User: The target is an HTH cro/C1-type domain-containing protein, and the binder is a nanobody.

Target sequence: MSISYKRLWKLLIDRDMKKKDLIEASGISTASMAKLGRGDNITTEVLLKICKALDCELEDIMEIDRG

Starting design: QVQLVESGGGVVQPGRSLRLSCAASGFTSGIRRMGWYRQAPGKQRELVARIQIIVGRANYADSVKGRFTISRDNSKNTMYLQMNSLKPEDTAVYYCAATVLIALDIAEEYWGQGTQVTVSS

Modelled complex:
């Protein structure tokens, strides 16, 4: 069981939004963005910054992958 | 600066329909949320419908669910409120509003001037 961020990547593509644009809007570090891209553990603080920047909920950017 | 202009208000009989428009102009790249609020005489301003711009999710007040629909024209920065099956209790001044992200962690709210909707026999 793991957490997937595929919803986030699809949302960015659908809105023609680059990772740079998300970094600028959310204030997350490039290191945190890299962790997101690899699917590594990230803090809830990072997730909340993303949701605030996109005006969305956690479920809009992530889901449990029950394998 | 963001400017919001409403149109489409008027006087109609119960059971009829109206379509409100809200045109956004000026700096619009940071708009994250748009919505319609209404205020009847002697009452507090209340949310009618709201759309989260990035995810496209709409939310409605219970009193208008199934009768009103919020939508956007992506190409023109224009938001609409289709109001069907209008009732006398829908009579109010309707305001367009937008939440704009202007800097990291800083959002501002912008309001239109309002448009009158009157539903009466």
């Amino acid at each position: 069981m793991s957490i997937s961020y595929k919803r986030l990547w699809k949302l960015l593509i659908d809105r023609d939004m680059k990772k740079k644009d998300l970094i600028e809007a959310s204030g997350i570090s490039t290191a945190s963005m890299a962790k997101l891209g690899r699917g590594d553990n990230i803090t809830t603080e990072v997730l909340l910054k993303i949701c605030k920047a996109l005006d969305c909920e956690l479920e809009d950017i992530m889901e449990i992958d029950r394998g | 600066q963001v400017q919001l202009v409403e149109s489409g208000g008027g006087v109609v009989q119960p059971g009829r329909s109206l379509r409100l428009s809200c045109a956004a102009s000026g700096f619009t790249s940071g708009i994250r949320r748009m919505g319609w609020y209404r205020q009847a005489p002697g009452k507090q301003r209340e949310l009618v419908a709201r759309i989260q711009i990035i995810v496209g999710r709409a939310n409605y007040a219970d009193s208008v669910k199934g009768r009103f629909t919020i939508s956007r024209d992506n190409s023109k920065n224009t938001m609409y409120l289709q109001m069907n099956s209008l009732k006398p209790e829908d009579t109010a001044v309707y305001y367009c509003a937008a939440t704009v992200l202007i800097a990291l962690d800083i959002a501002e709210e912008y309001w239109g001037q309002g448009t009158q909707v009157t539903v009466s026999s």

How does this design sit on the target?

Model: All structures and outcomes here are computed, not measured, with each effect drawn from a comparison of predicted interfaces. Numbering runs sequentially along each chain, without an antibody scheme.

In the binder's CDR1, R32 hydrogen-bonds to the backbone of target A53, and R33 forms a salt bridge with target D55. In CDR2, Q52 bonds to that aspartate's backbone, I54 and V55 cover target L11, L54 and D60, the I54 backbone bonds to target R15, and R57 pairs with target D60. In CDR3, L104 rests on target S26 and G27, and D105 pairs with target K52.

User: What does A107L do?

Model: Binder A107, in CDR3, has no lasting contact with the target. With leucine, predicted binding is improved, and this design becomes the current lead. L107 finds no regular partner either, but binder I54 now lies against target R15, and binder L101 against target A25, so the effect may be indirect.

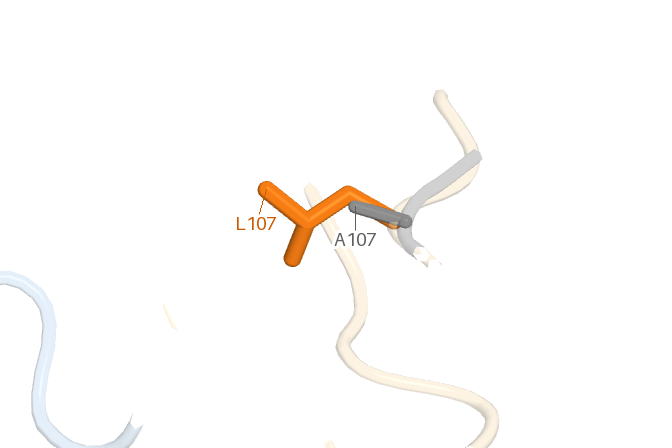
Close-up of A107L, with the old side chain gray and the new one orange; target residues, blue in close-ups, are too distant to appear here. Dashes in these pictures mark polar contacts in a single prediction; the description keeps to bonds found in a majority of the models.

User: And R32S?

Model: In the current lead, binder R32 bonds to the backbone of target A53 and lies against target L54 and D55. Serine ranks far worse. No reliable pose emerges, but serine is probably too short to replace those contacts.

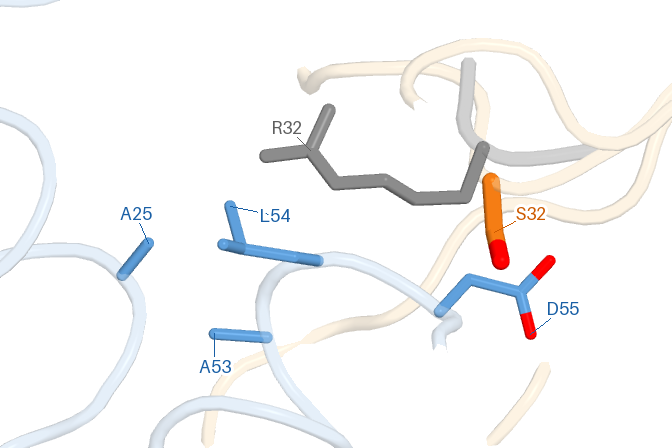
R32S laid onto the earlier pose, with target A25, A53, L54 and D55.

User: What about a larger residue there, R32F?

Model: This removes the same arginine and its bond to target A53. Predicted affinity is much lower, again without a dependable pose. Bulk alone seems insufficient, perhaps because the phenyl ring cannot donate a hydrogen bond.

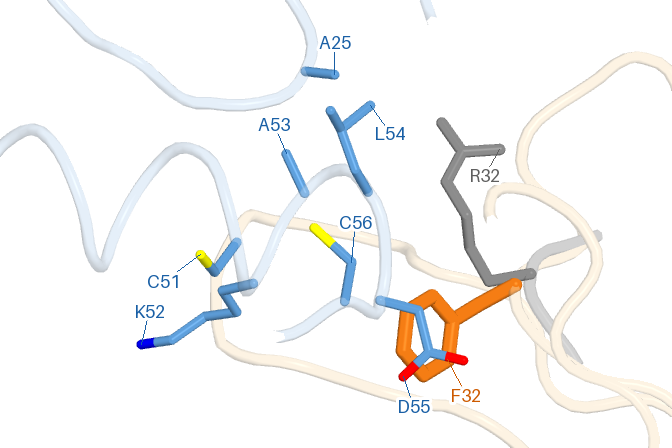
R32F laid onto the earlier pose, with target residues including K52, A53, L54 and D55.

User: How does D105Y fare?

Model: Binder D105 forms the salt bridge with target K52. Tyrosine brings a large predicted loss. The binder's placement is uncertain, so it is only an inference that the rigid ring fits poorly here.

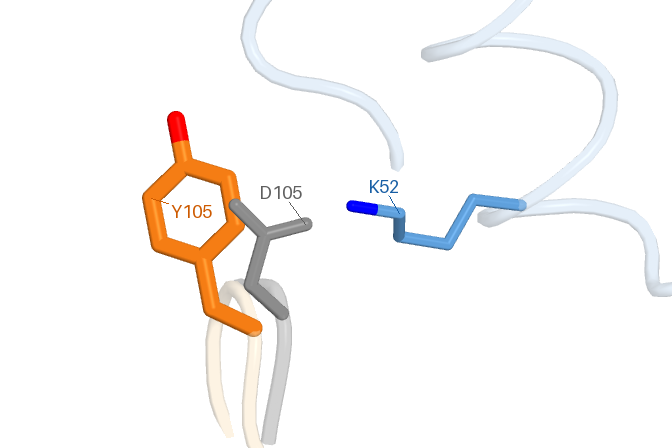
D105Y laid onto the earlier pose, with target K52.

User: What if G56R and L104Y are made together?

Model: Binder G56 only grazes target R15, while binder L104 sits on target S26 and G27. The pair is predicted to strengthen binding, and both join A107L in the current lead. Y104 keeps leucine's partners, and R56 lies against R15 despite their shared positive charge, as arginines can when their flat ends stack. Target K52 gains packing from binder L107 and a bond to the backbone of binder D105, while binder I54 stops packing against R15. This comparison cannot divide the credit between the mutations.

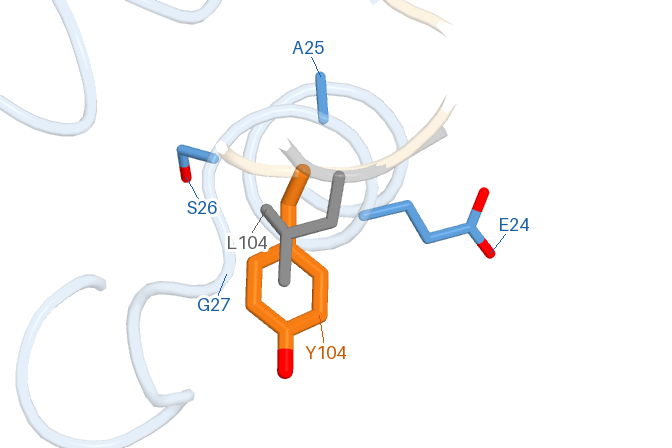
L104Y, with target E24, A25, S26 and G27.

User: What happens with L107T?

Model: Binder L107 now leans on target K52. Predicted binding is essentially unchanged, and the current lead keeps leucine. T107 has no persistent contact, binder V55 leaves target L11, and the backbone bond from binder D105 to K52 disappears. The contacts do not explain why this costs so little.

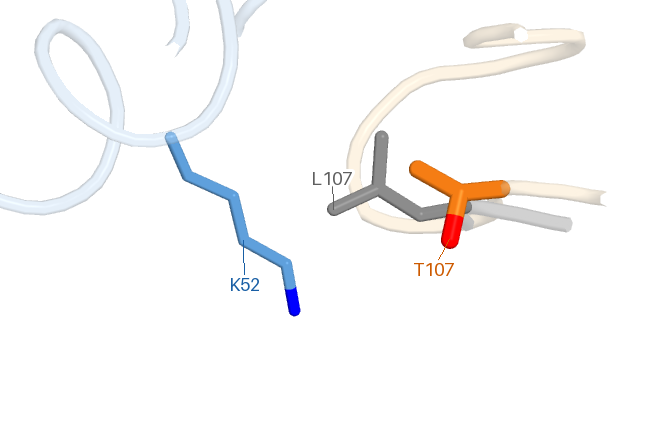
L107T, with target K52.

User: And going back to glycine with R56G?

Model: Binder R56 lies along target R15. Without it the design ranks worse, so arginine stays. Glycine hardly reaches R15, although the backbone of binder I53 now bonds to it and binder R32 meets target L54. Binder I54 loses target L11, and target K52 loses its contacts with binder L107 and the D105 backbone. With Y104 held constant, this isolates a benefit from R56, whose packing may outweigh the charge repulsion.

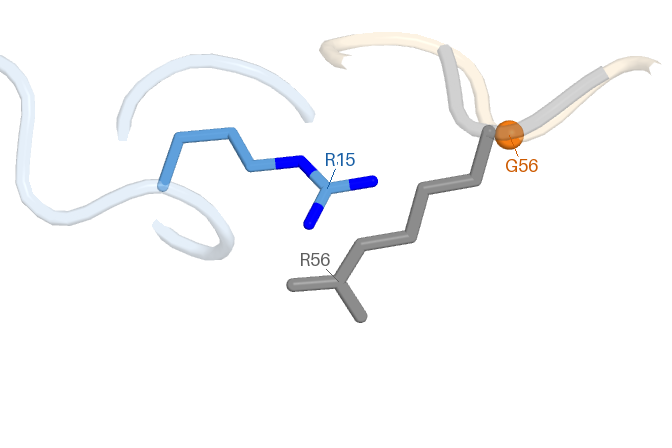
R56G, with target R15.

User: What does R33L do?

Model: Binder R33 lies against target D55 and pairs with its charge. With leucine, predicted binding is reduced. L33 only brushes D55, and the backbone bond from binder D105 to target K52 goes, though binder R32 gains target L54. The missing salt bridge is the likely cause.

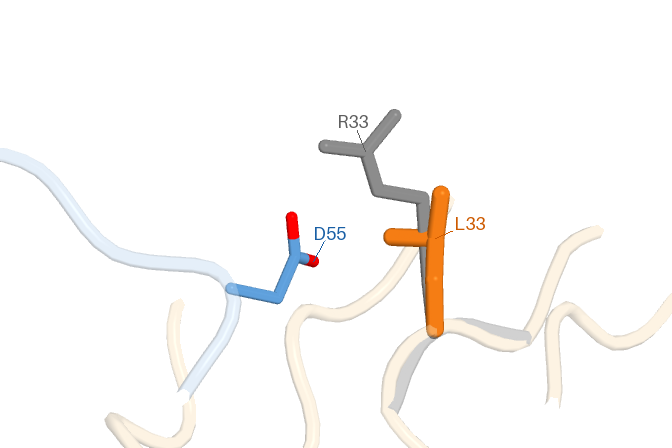
R33L, with target D55.

User: How about leucine next door, R32L?

Model: Binder R32 supplies the hydrogen bond to the backbone of target A53. The mutation is predicted to weaken binding greatly. L32 rests on target D55, while target K52 loses binder L107 and the D105 backbone bond. Like serine and phenylalanine, leucine lacks arginine's combination of reach and hydrogen-bond donors, which may explain all three results.

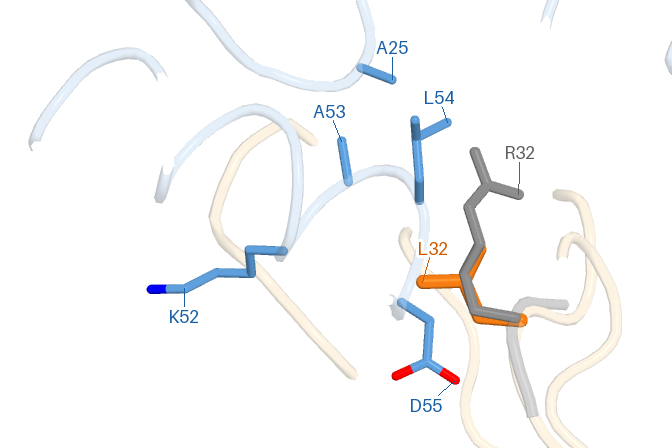
R32L, with target A25, K52, A53, L54 and D55.

User: What comes of V55Y?

Model: Binder V55 nestles against target L11 and D60. Tyrosine ranks far worse. There is no trustworthy pose to inspect, but a large ring may crowd a site that suits compact valine.

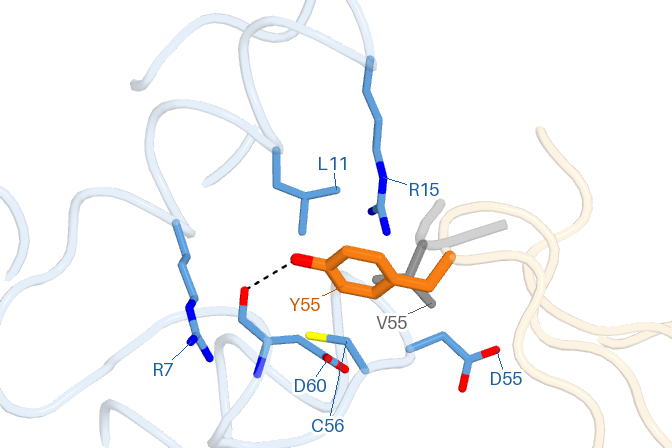
V55Y, with target residues including L11, R15 and D60.

User: And R33S?

Model: This also replaces the binder arginine paired with target D55. Predicted affinity is lower. Serine scarcely reaches D55; binder R50 forms a salt bridge with it instead, and binder R32 settles against target L54. That substitute pairing apparently does not make up for R33.

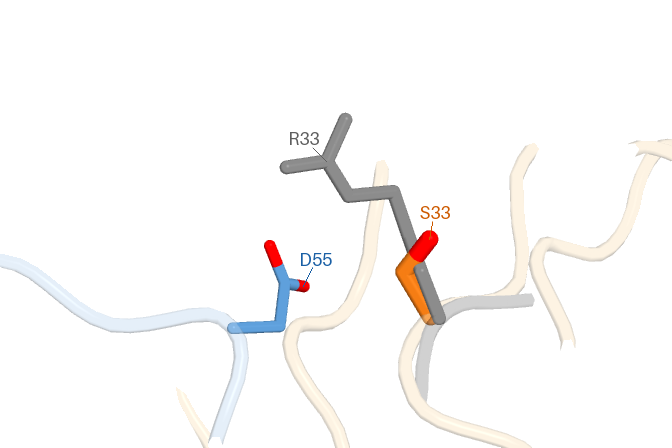
R33S, with target D55.

User: What about R33Y with Y104L?

Model: Binder R33 pairs with target D55, and binder Y104 covers target S26 and G27. The combination gives a large predicted loss and no settled pose. The other results at position 33 make R33Y a plausible cause, but neither mutation is isolated here.

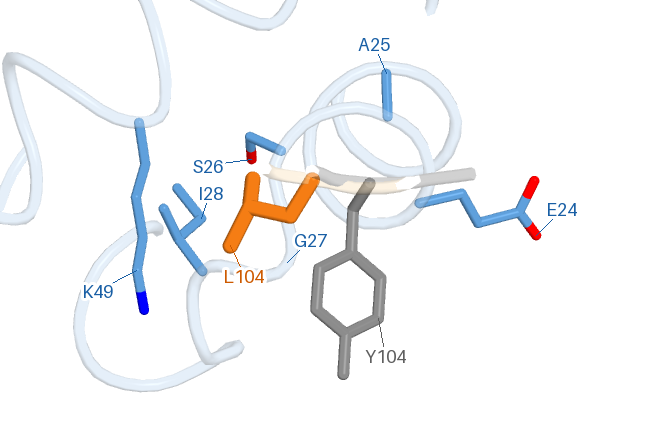
Y104L laid onto the earlier pose, with target residues including E24, A25, S26 and G27.

User: How does L101W fare?

Model: Binder L101, in CDR3, touches target A25. Predicted binding is sharply reduced. Tryptophan contacts target E24 and A25 and bonds to the A25 backbone, while binder Y104 loses target S26. These contacts do not account for so large a drop, though the bulky ring may disturb how the loop sits.

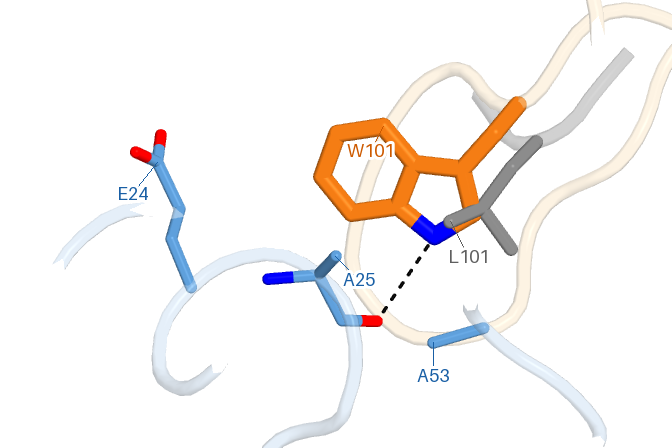
L101W, with target E24, A25 and A53.

User: What does Y104T do?

Model: Binder Y104 lies over target S26 and G27. Threonine gives a predicted gain and is carried into the current lead. T104 hydrogen-bonds to the backbone of target E24. Binder D105 adds a backbone-to-backbone bond with target A25 and a salt bridge with target K49. A small polar side chain probably lets the loop fit more closely against the end of the helix.

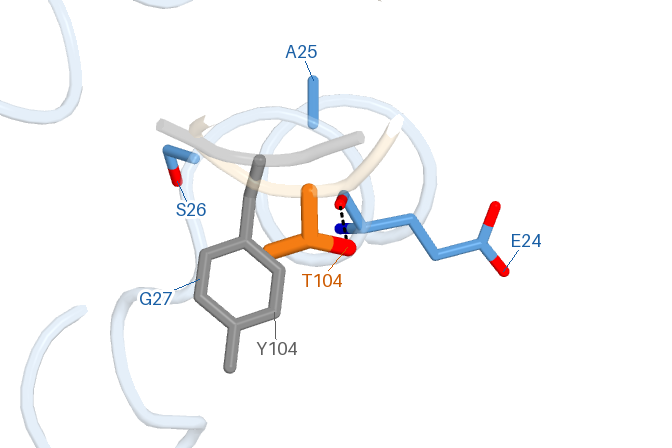
Y104T, with target E24, A25, S26 and G27.

User: And D105L?

Model: Binder D105 now pairs with target K49 and K52, and its backbone bonds to target A25 and K52. Leucine ranks about the same, so the current lead keeps aspartate. L105 retains the backbone bonds and fits against target S26, K49, K52 and A53, while binder R32 loses its packing with target D55. Nonpolar contact seems to compensate for the salt bridges. Tyrosine's result, though in an earlier design, may therefore reflect shape more than lost charge.

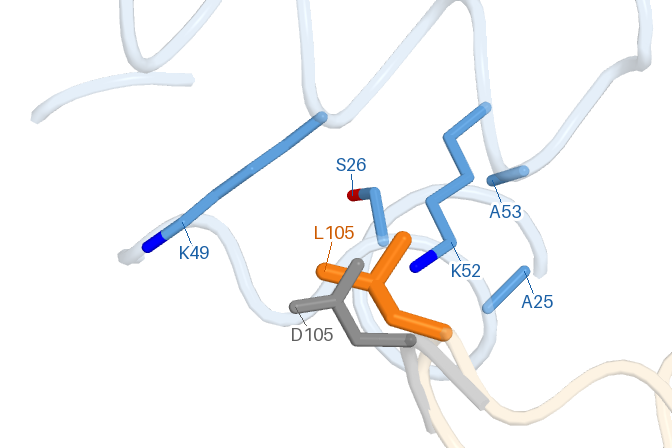
D105L, with target A25, S26, K49, K52 and A53.

User: What about R33Y with Q52N?

Model: Both original binder residues hold target D55, R33 by its side chain and Q52 by its backbone. Predicted affinity is far lower, and the pose is unresolved. Tyrosine removes the charge, and the shorter asparagine may not reach the backbone, but their effects cannot be separated.

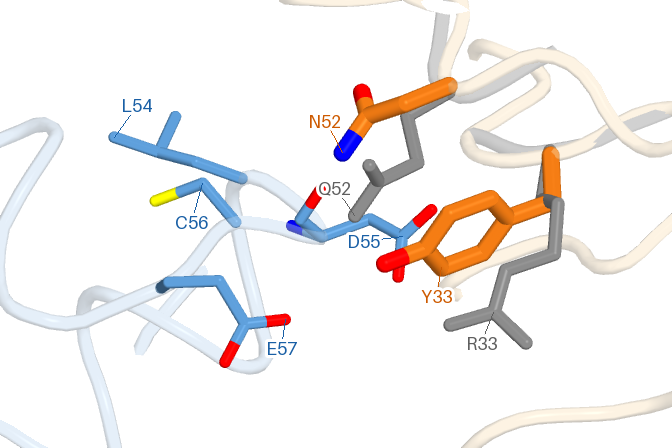
R33Y and Q52N laid onto the earlier pose, with target L54, D55, C56 and E57.

User: Which design ranks best overall?

Model: The one that differs from the start by A107L, G56R and L104T. It ranks far better than the starting design, and its interface is predicted with confidence.

Its sequence: QVQLVESGGGVVQPGRSLRLSCAASGFTSGIRRMGWYRQAPGKQRELVARIQIIVRRANYADSVKGRFTISRDNSKNTMYLQMNSLKPEDTAVYYCAATVLIATDILEEYWGQGTQVTVSS

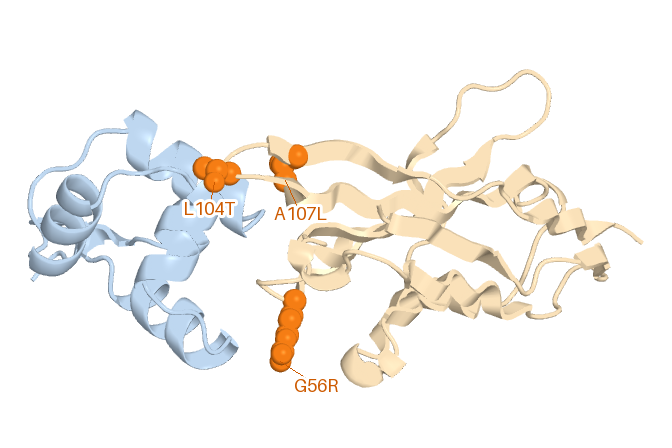
The whole final complex, with the target pale blue, the binder pale orange and the side chains that differ from the start as orange spheres.

User: So what does this target want from a binder?

Model: The predictions favor long, positive side chains facing target A53 through D55: binder R32 for the backbone hydrogen bond and R33 for the salt bridge. In CDR2, they favor compact V55 against target L11 and D60, and arginine over glycine at 56, beside target R15. Binder Q52, I54 and R57 also form part of the modelled interface, though none is varied alone.

In CDR3, they favor small, polar threonine at 104, with the backbone of 105 bonded to the target. Position 105 accepts aspartate or leucine. At 107, leucine ranks above alanine, and threonine does about as well as leucine.

The predictions argue against replacing binder R32 or R33, and against large aromatic side chains such as tyrosine at 55 or 105 and tryptophan at 101.